Client: The target is a ClpX-type ZB domain-containing protein from Bradyrhizobium: MTSDVICSFCRMEAQHVLAIVTAPDGAAAICDECVQVCVQAIAARSPEWLEKHRRFVGELGSSGGFQRE

The starting antibody Fv, numbered sequentially along its heavy (H:) and light (L:) chains, is: VH: EVQLVQSGAEVKKPGSSVKVSCKASGGSISDYLINWVRQAPGQGLEWMGGIVPVLDIINYAQKFQGRVTITADESTSTAYMELSSLRSEDTAVYFCARSHKDNFSYIDIWGQGTMVTVSS VL: QSVLTQPPSASGTPGLRVTISCSGSSSIIGRYYVNWYQHLPGTAPKLLIHSDDERPSGVPDRFSGSKSGTSASLAISGLQSEDEADYYCAAWVRNRFAIVFGGGTKLTVL

This is the structural model for those sequences.
């Protein structure tokens, strides 16, 4: 809707980040780089989660490398 | 006015650990990024790590990974930094520093610093 | 290396202007805000400039910041003897919640 959306983690406005994802009710948002921070935090707590996450990411695209594009 | 008040100077032997406290007087630490920065004699400022207590996000500089532990006690508005396996090179002034509430990209409040001396 | 590079020293004459540079990569200086801190020996560091060029209240307007490409700059006009201090540029790397400091510049007022 508006450029007033702010990342709930780093507090950066949408115009200063690559991408921002909002909760369905609009109560929270997270930017692309703070997603990376969350991955790092969860991975530090669970190697099993990180292994599953690497596989998931690999199925999305170039990261993890099974894609032809 | 919020102040970050750190624990007093310490003298430590090599191989031991030190734990420095940082209390937010008249304010909160829960939803802030709290940084730890040190300066060894004749050296520049060096970031060690940081914590956002309410998000339970803790990150360390690679140089200190495995030796540093950063924690927070939200009920007392106090952050802690513990550095283990001390060496003479760890002699430094250690600062805690709170980022701005609405923009984590910069520090707006610094603690007074804690001198840690590591000598045999 | 994503190291911020500053000259180790600088000097200036009272009443004149001095500039302190901070060089880095486009992936750091080109992507993230640059901040400047003043550090007087024996005290805590003090914020001078944040978000490339913003001056917090209480900082004299003779301090200014700028950024272009892979370089940032702190300018001090009307130089005074109390400006003799160490000056650090820094960037906050958002995807690490981490600060990268420049090596610092010792400013002497002659």
């Amino acid at each position: 809707m508006t450029s007033d959306v702010i990342c709930s983690f780093c507090r950066m406005e949408a115009q200063h980040v690559l991408a921002i994802v909002t909760a369905p009710d609009g109560a929270a948002a997270i930017c692309d780089e703070c997603v990376q921070v969350c991955v790092q935090a969860i991975a530090a707590r669970s190697p099993e989660w990180l292994e599953k996450h690497r596989r998931f990411v690999g199925e999305l695209g170039s990261s993890g490398g099974f894609q032809r594009e | 006015e919020v102040q970050l008040v750190q624990s007093g100077a310490e003298v430590k032997k090599p191989g031991s650990s030190v734990k420095v406290s940082c209390k937010a007087s008249g304010g909160s630490i829960s939803d802030y990024l709290i940084n730890w920065v040190r300066q060894a004699p004749g050296q520049g400022l060096e970031w060690m790590g940081g914590i956002v207590p309410v998000l339970d996000i803790i990150n360390y500089a690679q140089k200190f990974q495995g030796r540093v532990t950063i924690t927070a006690d939200e009920s007392t508005s106090t952050a802690y930094m513990e550095l283990s396996s001390l060496r003479s090179e760890d002699t430094a002034v250690y600062f805690c520093a709170r980022s701005h509430k609405d923009n984590f990209s910069y520090i707006d409040i610094w603690g007074q610093g804690t001198m840690v001396t590591v000598s045999s | 290396q994503s190291v911020l590079t500053q000259p180790p020293s600088a000097s200036g004459t009272p009443g004149l202007r001095v500039t302190i540079s901070c060089s880095g990569s486009s992936s750091i200086i080109g992507r993230y805000y640059v901040n400047w801190y003043q550090h007087l020996p024996g005290t805590a560091p003090k914020l001078l400039i944040h978000s490339d060029d913003e001056r917090p209240s209480g900082v004299p307007d003779r301090f200014s910041g700028s950024k272009s490409g892979t370089s940032a700059s702190l300018a001090i006009s009307g130089l005074q003897s109390e400006d003799e201090a160490d000056y650090y540029c820094a960037a906050w790397v958002r995807n690490r919640f981490a600060i990268v400091f420049g090596g610092g510049t010792k400013l002497t007022v002659l």

Consultant: All structures and binding effects here come from computation rather than experiment.

Client: What does L:F97I do?

Consultant: It is predicted to weaken binding sharply. In CDR-L3, L:F97 lies against the target's F9, C10, C34 and V37. The mutant has no reliable pose, but isoleucine probably cannot cover this nonpolar patch as a ring does.

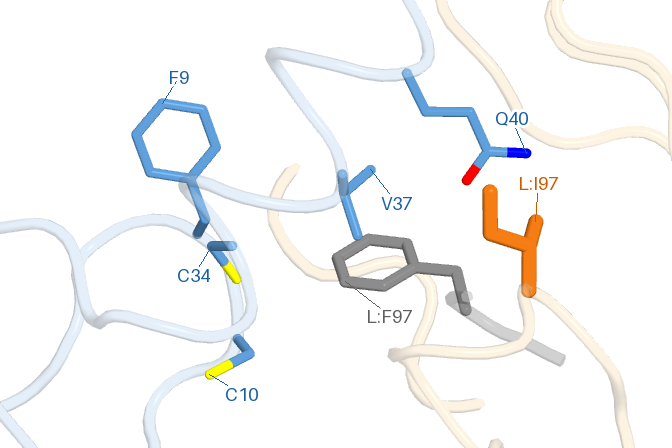
L:F97I beside target F9, C10, C34, V37 and Q40, with the old side chain gray, the new one orange and target residues blue. Throughout, dashed lines are the polar contacts of just the one model drawn; the discussion ignores those that don't recur across predictions.

Client: And H:I57E, in CDR-H2?

Consultant: Computed binding goes far down. H:I57 rests on target F9 and V37. The mutant's placement is uncertain, though burying a charge against those hydrophobic side chains would likely be costly.

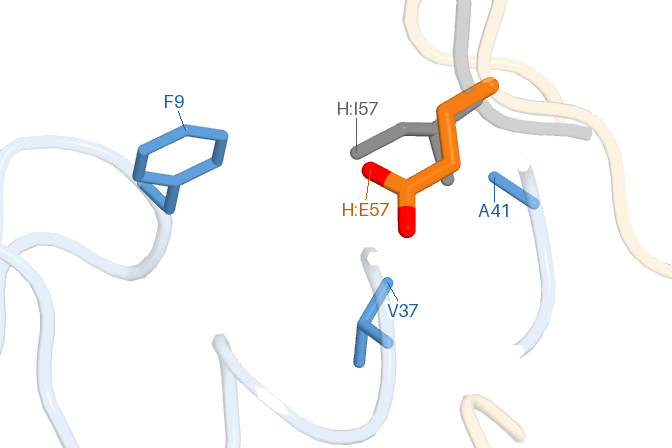
H:I57E, laid onto the parent's pose, near target F9, V37 and A41.

Client: What about L:R94G?

Consultant: It is predicted to destabilize the complex severely. This CDR-L3 arginine touches target C10 and E33 and forms a salt bridge with the latter. No dependable pose emerges for glycine, which has neither the reach nor the charge and may loosen the loop.

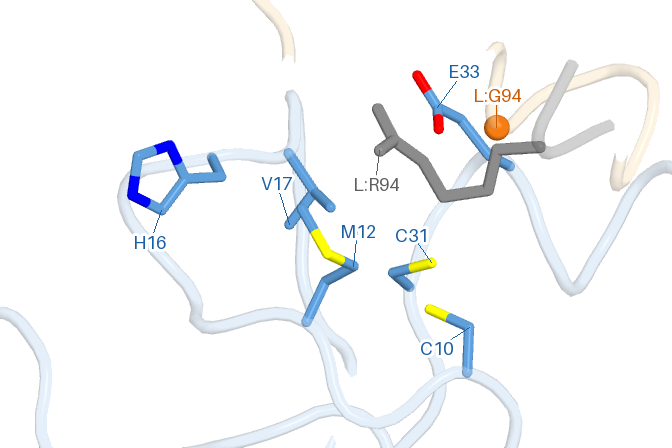
L:R94G with target C10, M12, H16, V17, C31 and E33.

Client: How does H:D56N fare?

Consultant: The change is predicted to impair binding. From CDR-H2, H:D56 meets target R45 through packing, a backbone hydrogen bond and a salt bridge. The mutant's contacts are unresolved, but asparagine keeps the size while losing the charge, which suggests the charge matters.

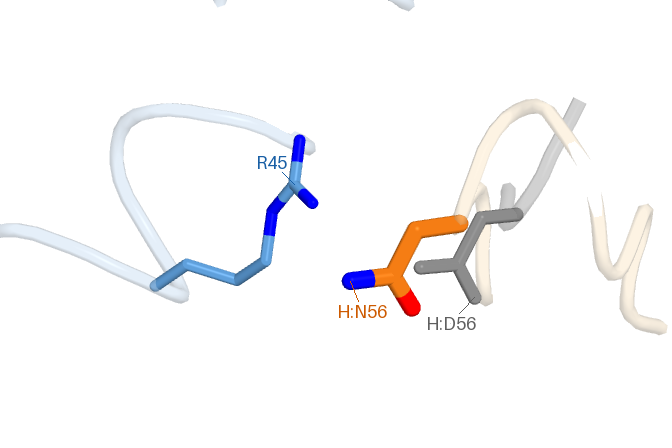
H:D56N next to target R45.

Client: Suppose H:L55Y comes together with L:Y32P?

Consultant: Computed binding drops steeply. H:L55 in CDR-H2 touches target F9, while L:Y32 in CDR-L1 leans on and hydrogen-bonds to E33. Proline cannot supply that bond, yet with paired changes and no trustworthy pose, neither can be singled out.

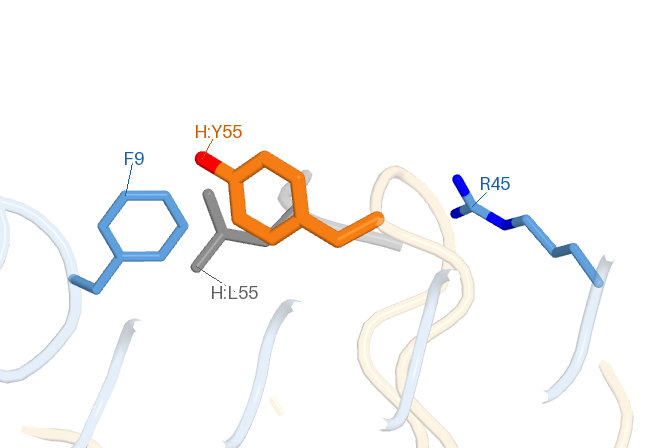
H:L55Y with target F9 and R45.

Client: What happens with L:Y33V?

Consultant: It is predicted to improve binding, and this mutant becomes the parent. The CDR-L1 tyrosine touches target M12, whereas valine makes no lasting contact. H:S105 and L:W92 now meet M12 instead, so removing the ring may let the methionine settle among them.

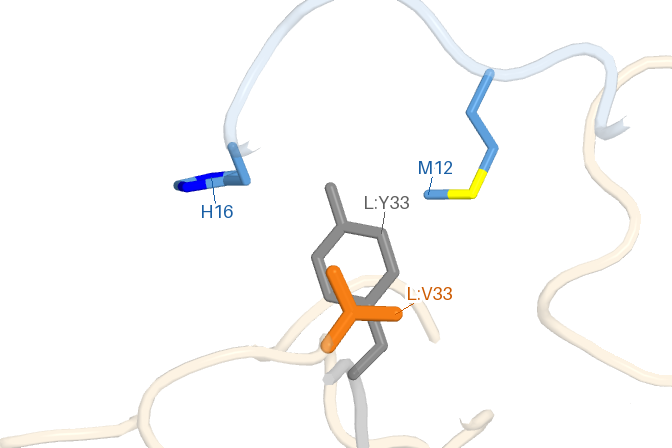
L:Y33V near target M12 and H16.

Client: And H:I57A on that parent?

Consultant: A large loss of binding is predicted. The isoleucine here contacts target V37, and the alanine mutant cannot be placed with confidence. Taken with the glutamate result, this suggests the position needs hydrophobic bulk as well as neutrality.

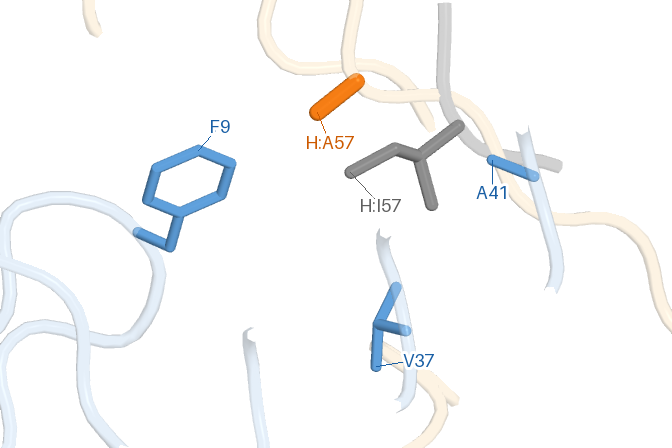
H:I57A near target F9, V37 and A41.

Client: What does L:F97Y give?

Consultant: It is predicted to stabilize the complex, so it is carried forward. Tyrosine covers target C10, C34 and V37 just as phenylalanine does. Keeping the ring fits the isoleucine result, but the contacts do not explain the gain.

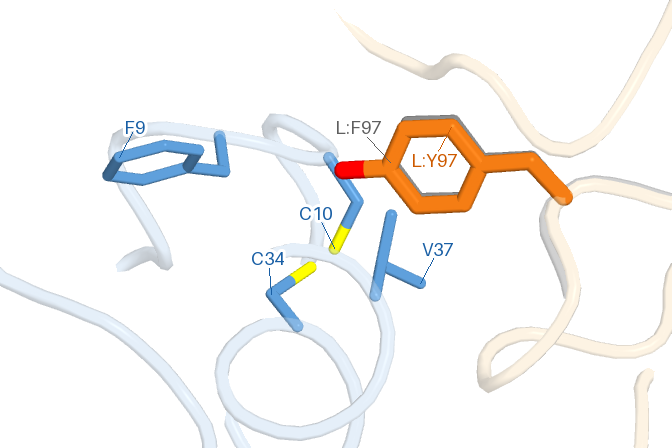
L:F97Y against target F9, C10, C34 and V37.

Client: How about H:S105Y, in CDR-H3?

Consultant: That is predicted to impair binding badly. Tyrosine still touches target M12, as serine does, but L:W92 loses its hold on M12, while L:R94 gains a salt bridge to E33. The larger side chain may crowd the space around the methionine.

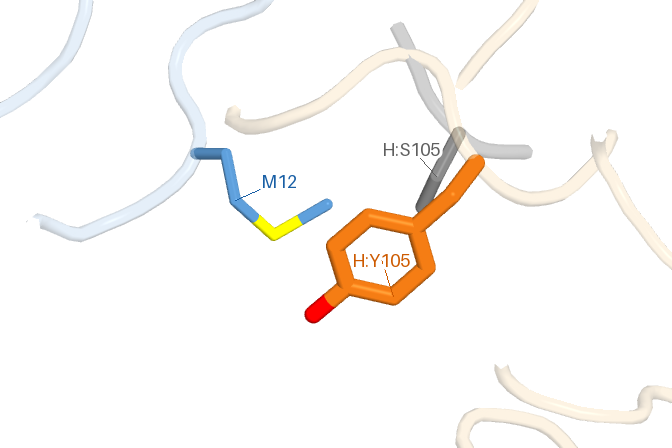
H:S105Y beside target M12.

Client: And L:R94S?

Consultant: Computed binding goes down. The parent's arginine stretches across target C10, M12, V17 and E33; serine keeps only E33, with a hydrogen bond. L:Y32 also lets go of E33. New contacts from H:L55 to R45 and L:V33 to H16 apparently do not make up for the lost reach.

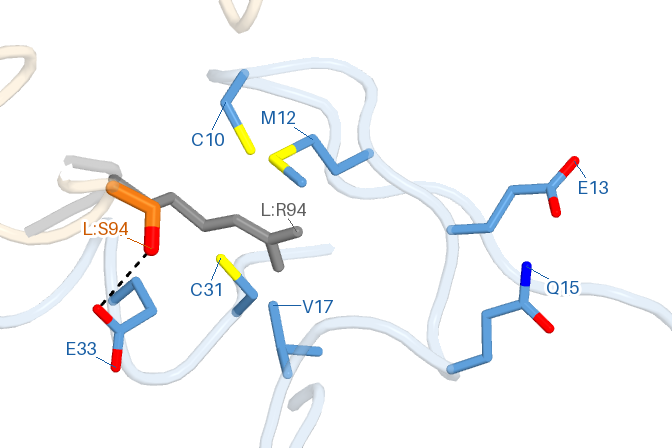
L:R94S with target C10, M12, E13, Q15, V17, C31 and E33.

Client: What if H:D102W is paired with L:Y32W?

Consultant: The pair is predicted to weaken binding greatly. H:D102 in CDR-H3 only grazes target R11, and L:Y32 hydrogen-bonds to E33. Losing the charge near R11, losing the hydroxyl or adding bulk could each matter, and the mutant's pose is too uncertain to decide.

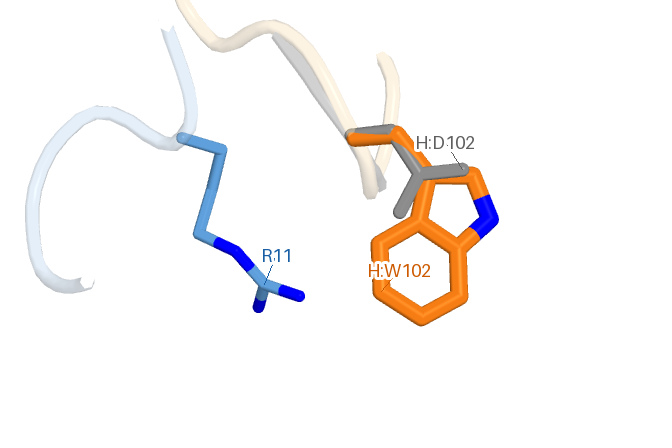
H:D102W, laid onto the parent's pose, near target R11.

Client: What comes of H:S105N?

Consultant: It is predicted to destabilize the complex. Asparagine hardly reaches target M12, and packing is lost between L:W92 and M12, H:F104 and R11, and L:Y97 and C10, although L:R94 gains the E33 salt bridge. Even a modest increase over serine's size seems to unsettle the neighbors.

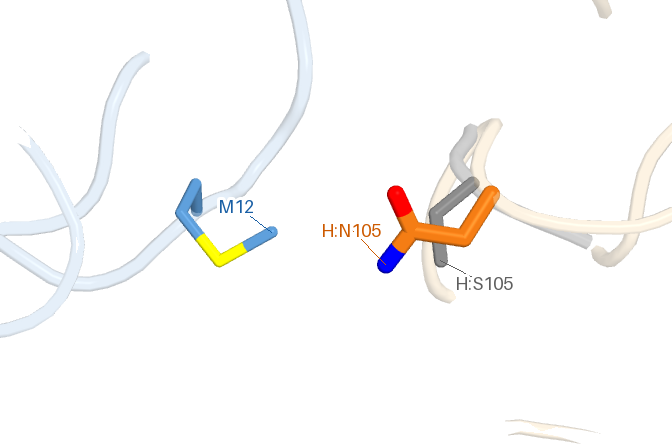
H:S105N beside target M12.

Client: And L:N95Q, in CDR-L3?

Consultant: Computed binding falls a long way. Like asparagine, glutamine makes backbone hydrogen bonds to target E33 and Q40, touches E33 and Q36, and hydrogen-bonds to Q36. L:R94 also gains the E33 salt bridge, so the contacts leave this loss unexplained.

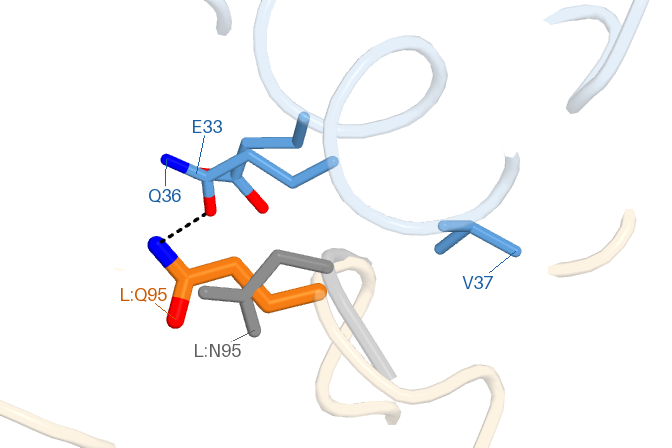
L:N95Q with target E33, Q36 and V37.

Client: How do H:F104G and L:R31K do together?

Consultant: They are predicted to impair binding. In CDR-H3, H:F104 covers target F9, C10 and R11 and shares a backbone hydrogen bond with C10, which glycine merely brushes. H:S105 and L:W92 lose M12, and L:Y97 loses C10. In CDR-L1, lysine keeps L:R31's salt bridge to E33, and L:R94 gains one. The missing ring is the likelier cause, though it is not isolated.

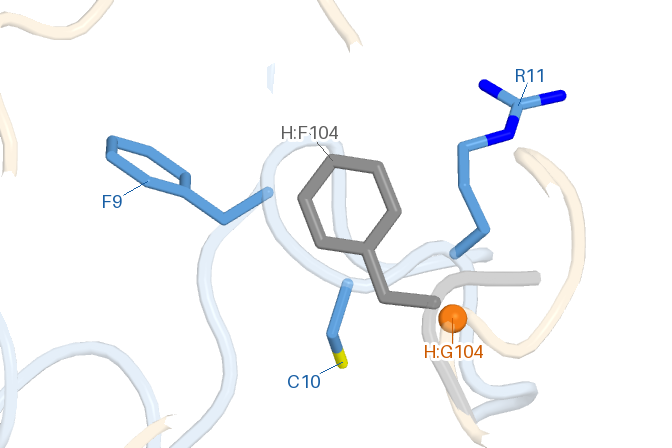
H:F104G near target F9, C10 and R11.

Client: What about L:P56A with L:R96K?

Consultant: Computed binding stays about level, and the parent is retained. Position L:56 in CDR-L2 makes no persistent target contact with either residue. In CDR-L3, L:R96 touches and hydrogen-bonds to target Q40, while lysine only skims V37 and Q40, so that bond appears dispensable.

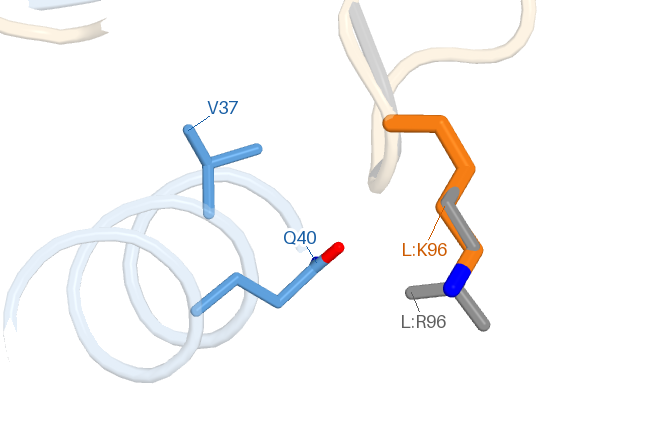
L:R96K near target V37 and Q40.

Client: And H:L55F with H:H100S?

Consultant: Together they are predicted to strengthen binding, making this the new parent. Phenylalanine keeps leucine's contact with target F9, perhaps benefiting from ring against ring. In CDR-H3, serine lightly touches R11, where histidine has no stable contact. H:D31 gains a salt bridge to R11, H:N103 packs against R11, and L:R94 forms a salt bridge with D32. These may outweigh the packing lost from H:F104 to R11, L:W92 to M12 and L:Y97 to C10, but neither change can be credited alone.

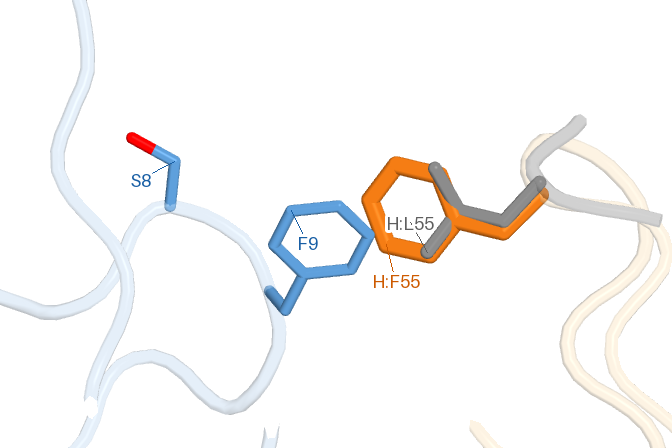
H:L55F beside target S8 and F9.

Client: What does L:R96K do by itself?

Consultant: It is predicted to leave binding essentially unchanged, so the parent stands. Arginine now only brushes target V37 and Q40, and lysine just V37, leaving little to lose.

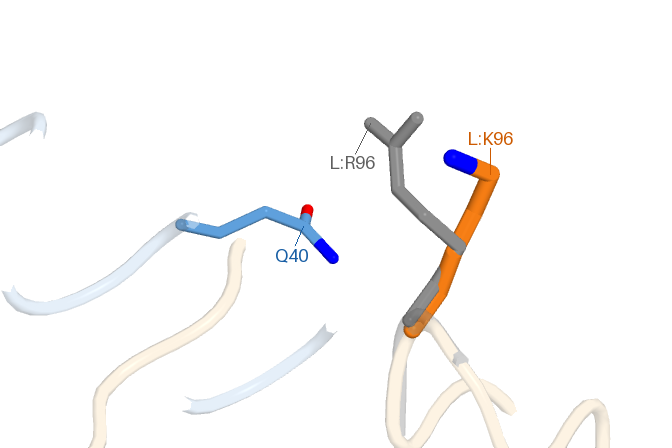
L:R96K near target Q40.

Client: And H:S105P?

Consultant: The complex is predicted to be strongly destabilized. Serine sits against target M12, and the proline mutant has no credible pose. Proline removes a backbone NH and restricts the loop, which may distort CDR-H3.

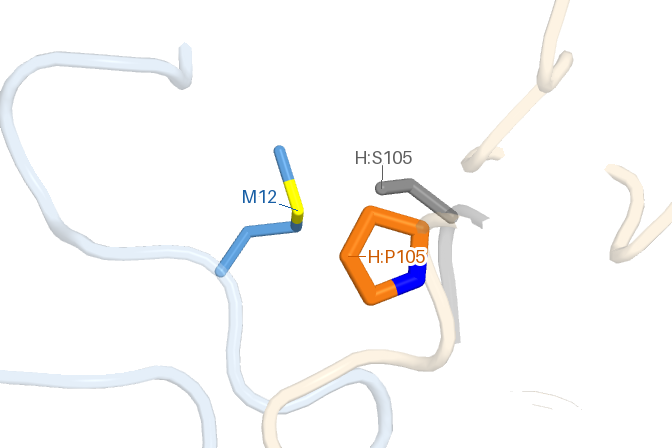
H:S105P, laid onto the parent's pose, near target M12.

Client: Which design comes out best overall?

Consultant: The one carrying L:Y33V, L:F97Y, H:L55F and H:H100S. It has a confidently modelled interface and is predicted to bind far better than the start: VH: EVQLVQSGAEVKKPGSSVKVSCKASGGSISDYLINWVRQAPGQGLEWMGGIVPVFDIINYAQKFQGRVTITADESTSTAYMELSSLRSEDTAVYFCARSSKDNFSYIDIWGQGTMVTVSS VL: QSVLTQPPSASGTPGLRVTISCSGSSSIIGRYVVNWYQHLPGTAPKLLIHSDDERPSGVPDRFSGSKSGTSASLAISGLQSEDEADYYCAAWVRNRYAIVFGGGTKLTVL

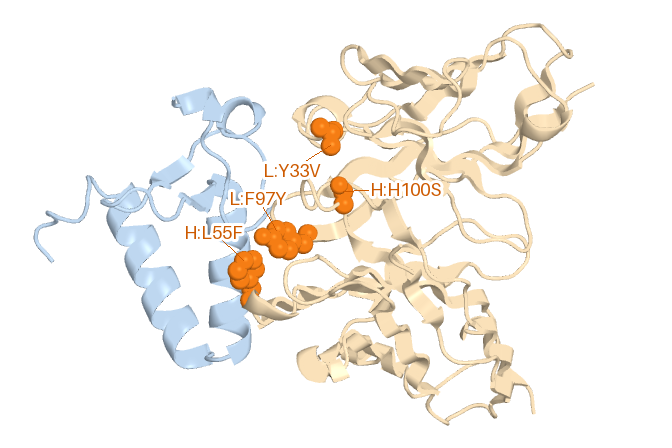
The whole final complex, with the target pale blue, the binder pale orange and side chains that differ from the start as orange spheres.

Client: So what does this target want from a binder?

Consultant: The predictions favor nonpolar cover over target F9, C10, C34 and V37: an aromatic ring at L:97, preferably tyrosine, and hydrophobic bulk at H:57. Phenylalanines at H:55 and H:104 complete that cover, though both positions are judged only from paired changes.

Around it, they favor an acid at H:56 facing R45, a long arginine at L:94 reaching D32 and E33, and asparagine at L:95 against E33, Q36 and Q40. The best model also has H:D31 pairing with R11, and L:R31 and L:Y32 holding E33. Near M12, smaller residues do better, with valine at L:33 and serine at H:105, while L:96 accepts arginine or lysine.

They argue against shrinking or charging H:57, removing the ring at L:97, neutralizing H:56, shortening L:94, lengthening L:95, and putting a larger residue or proline at H:105.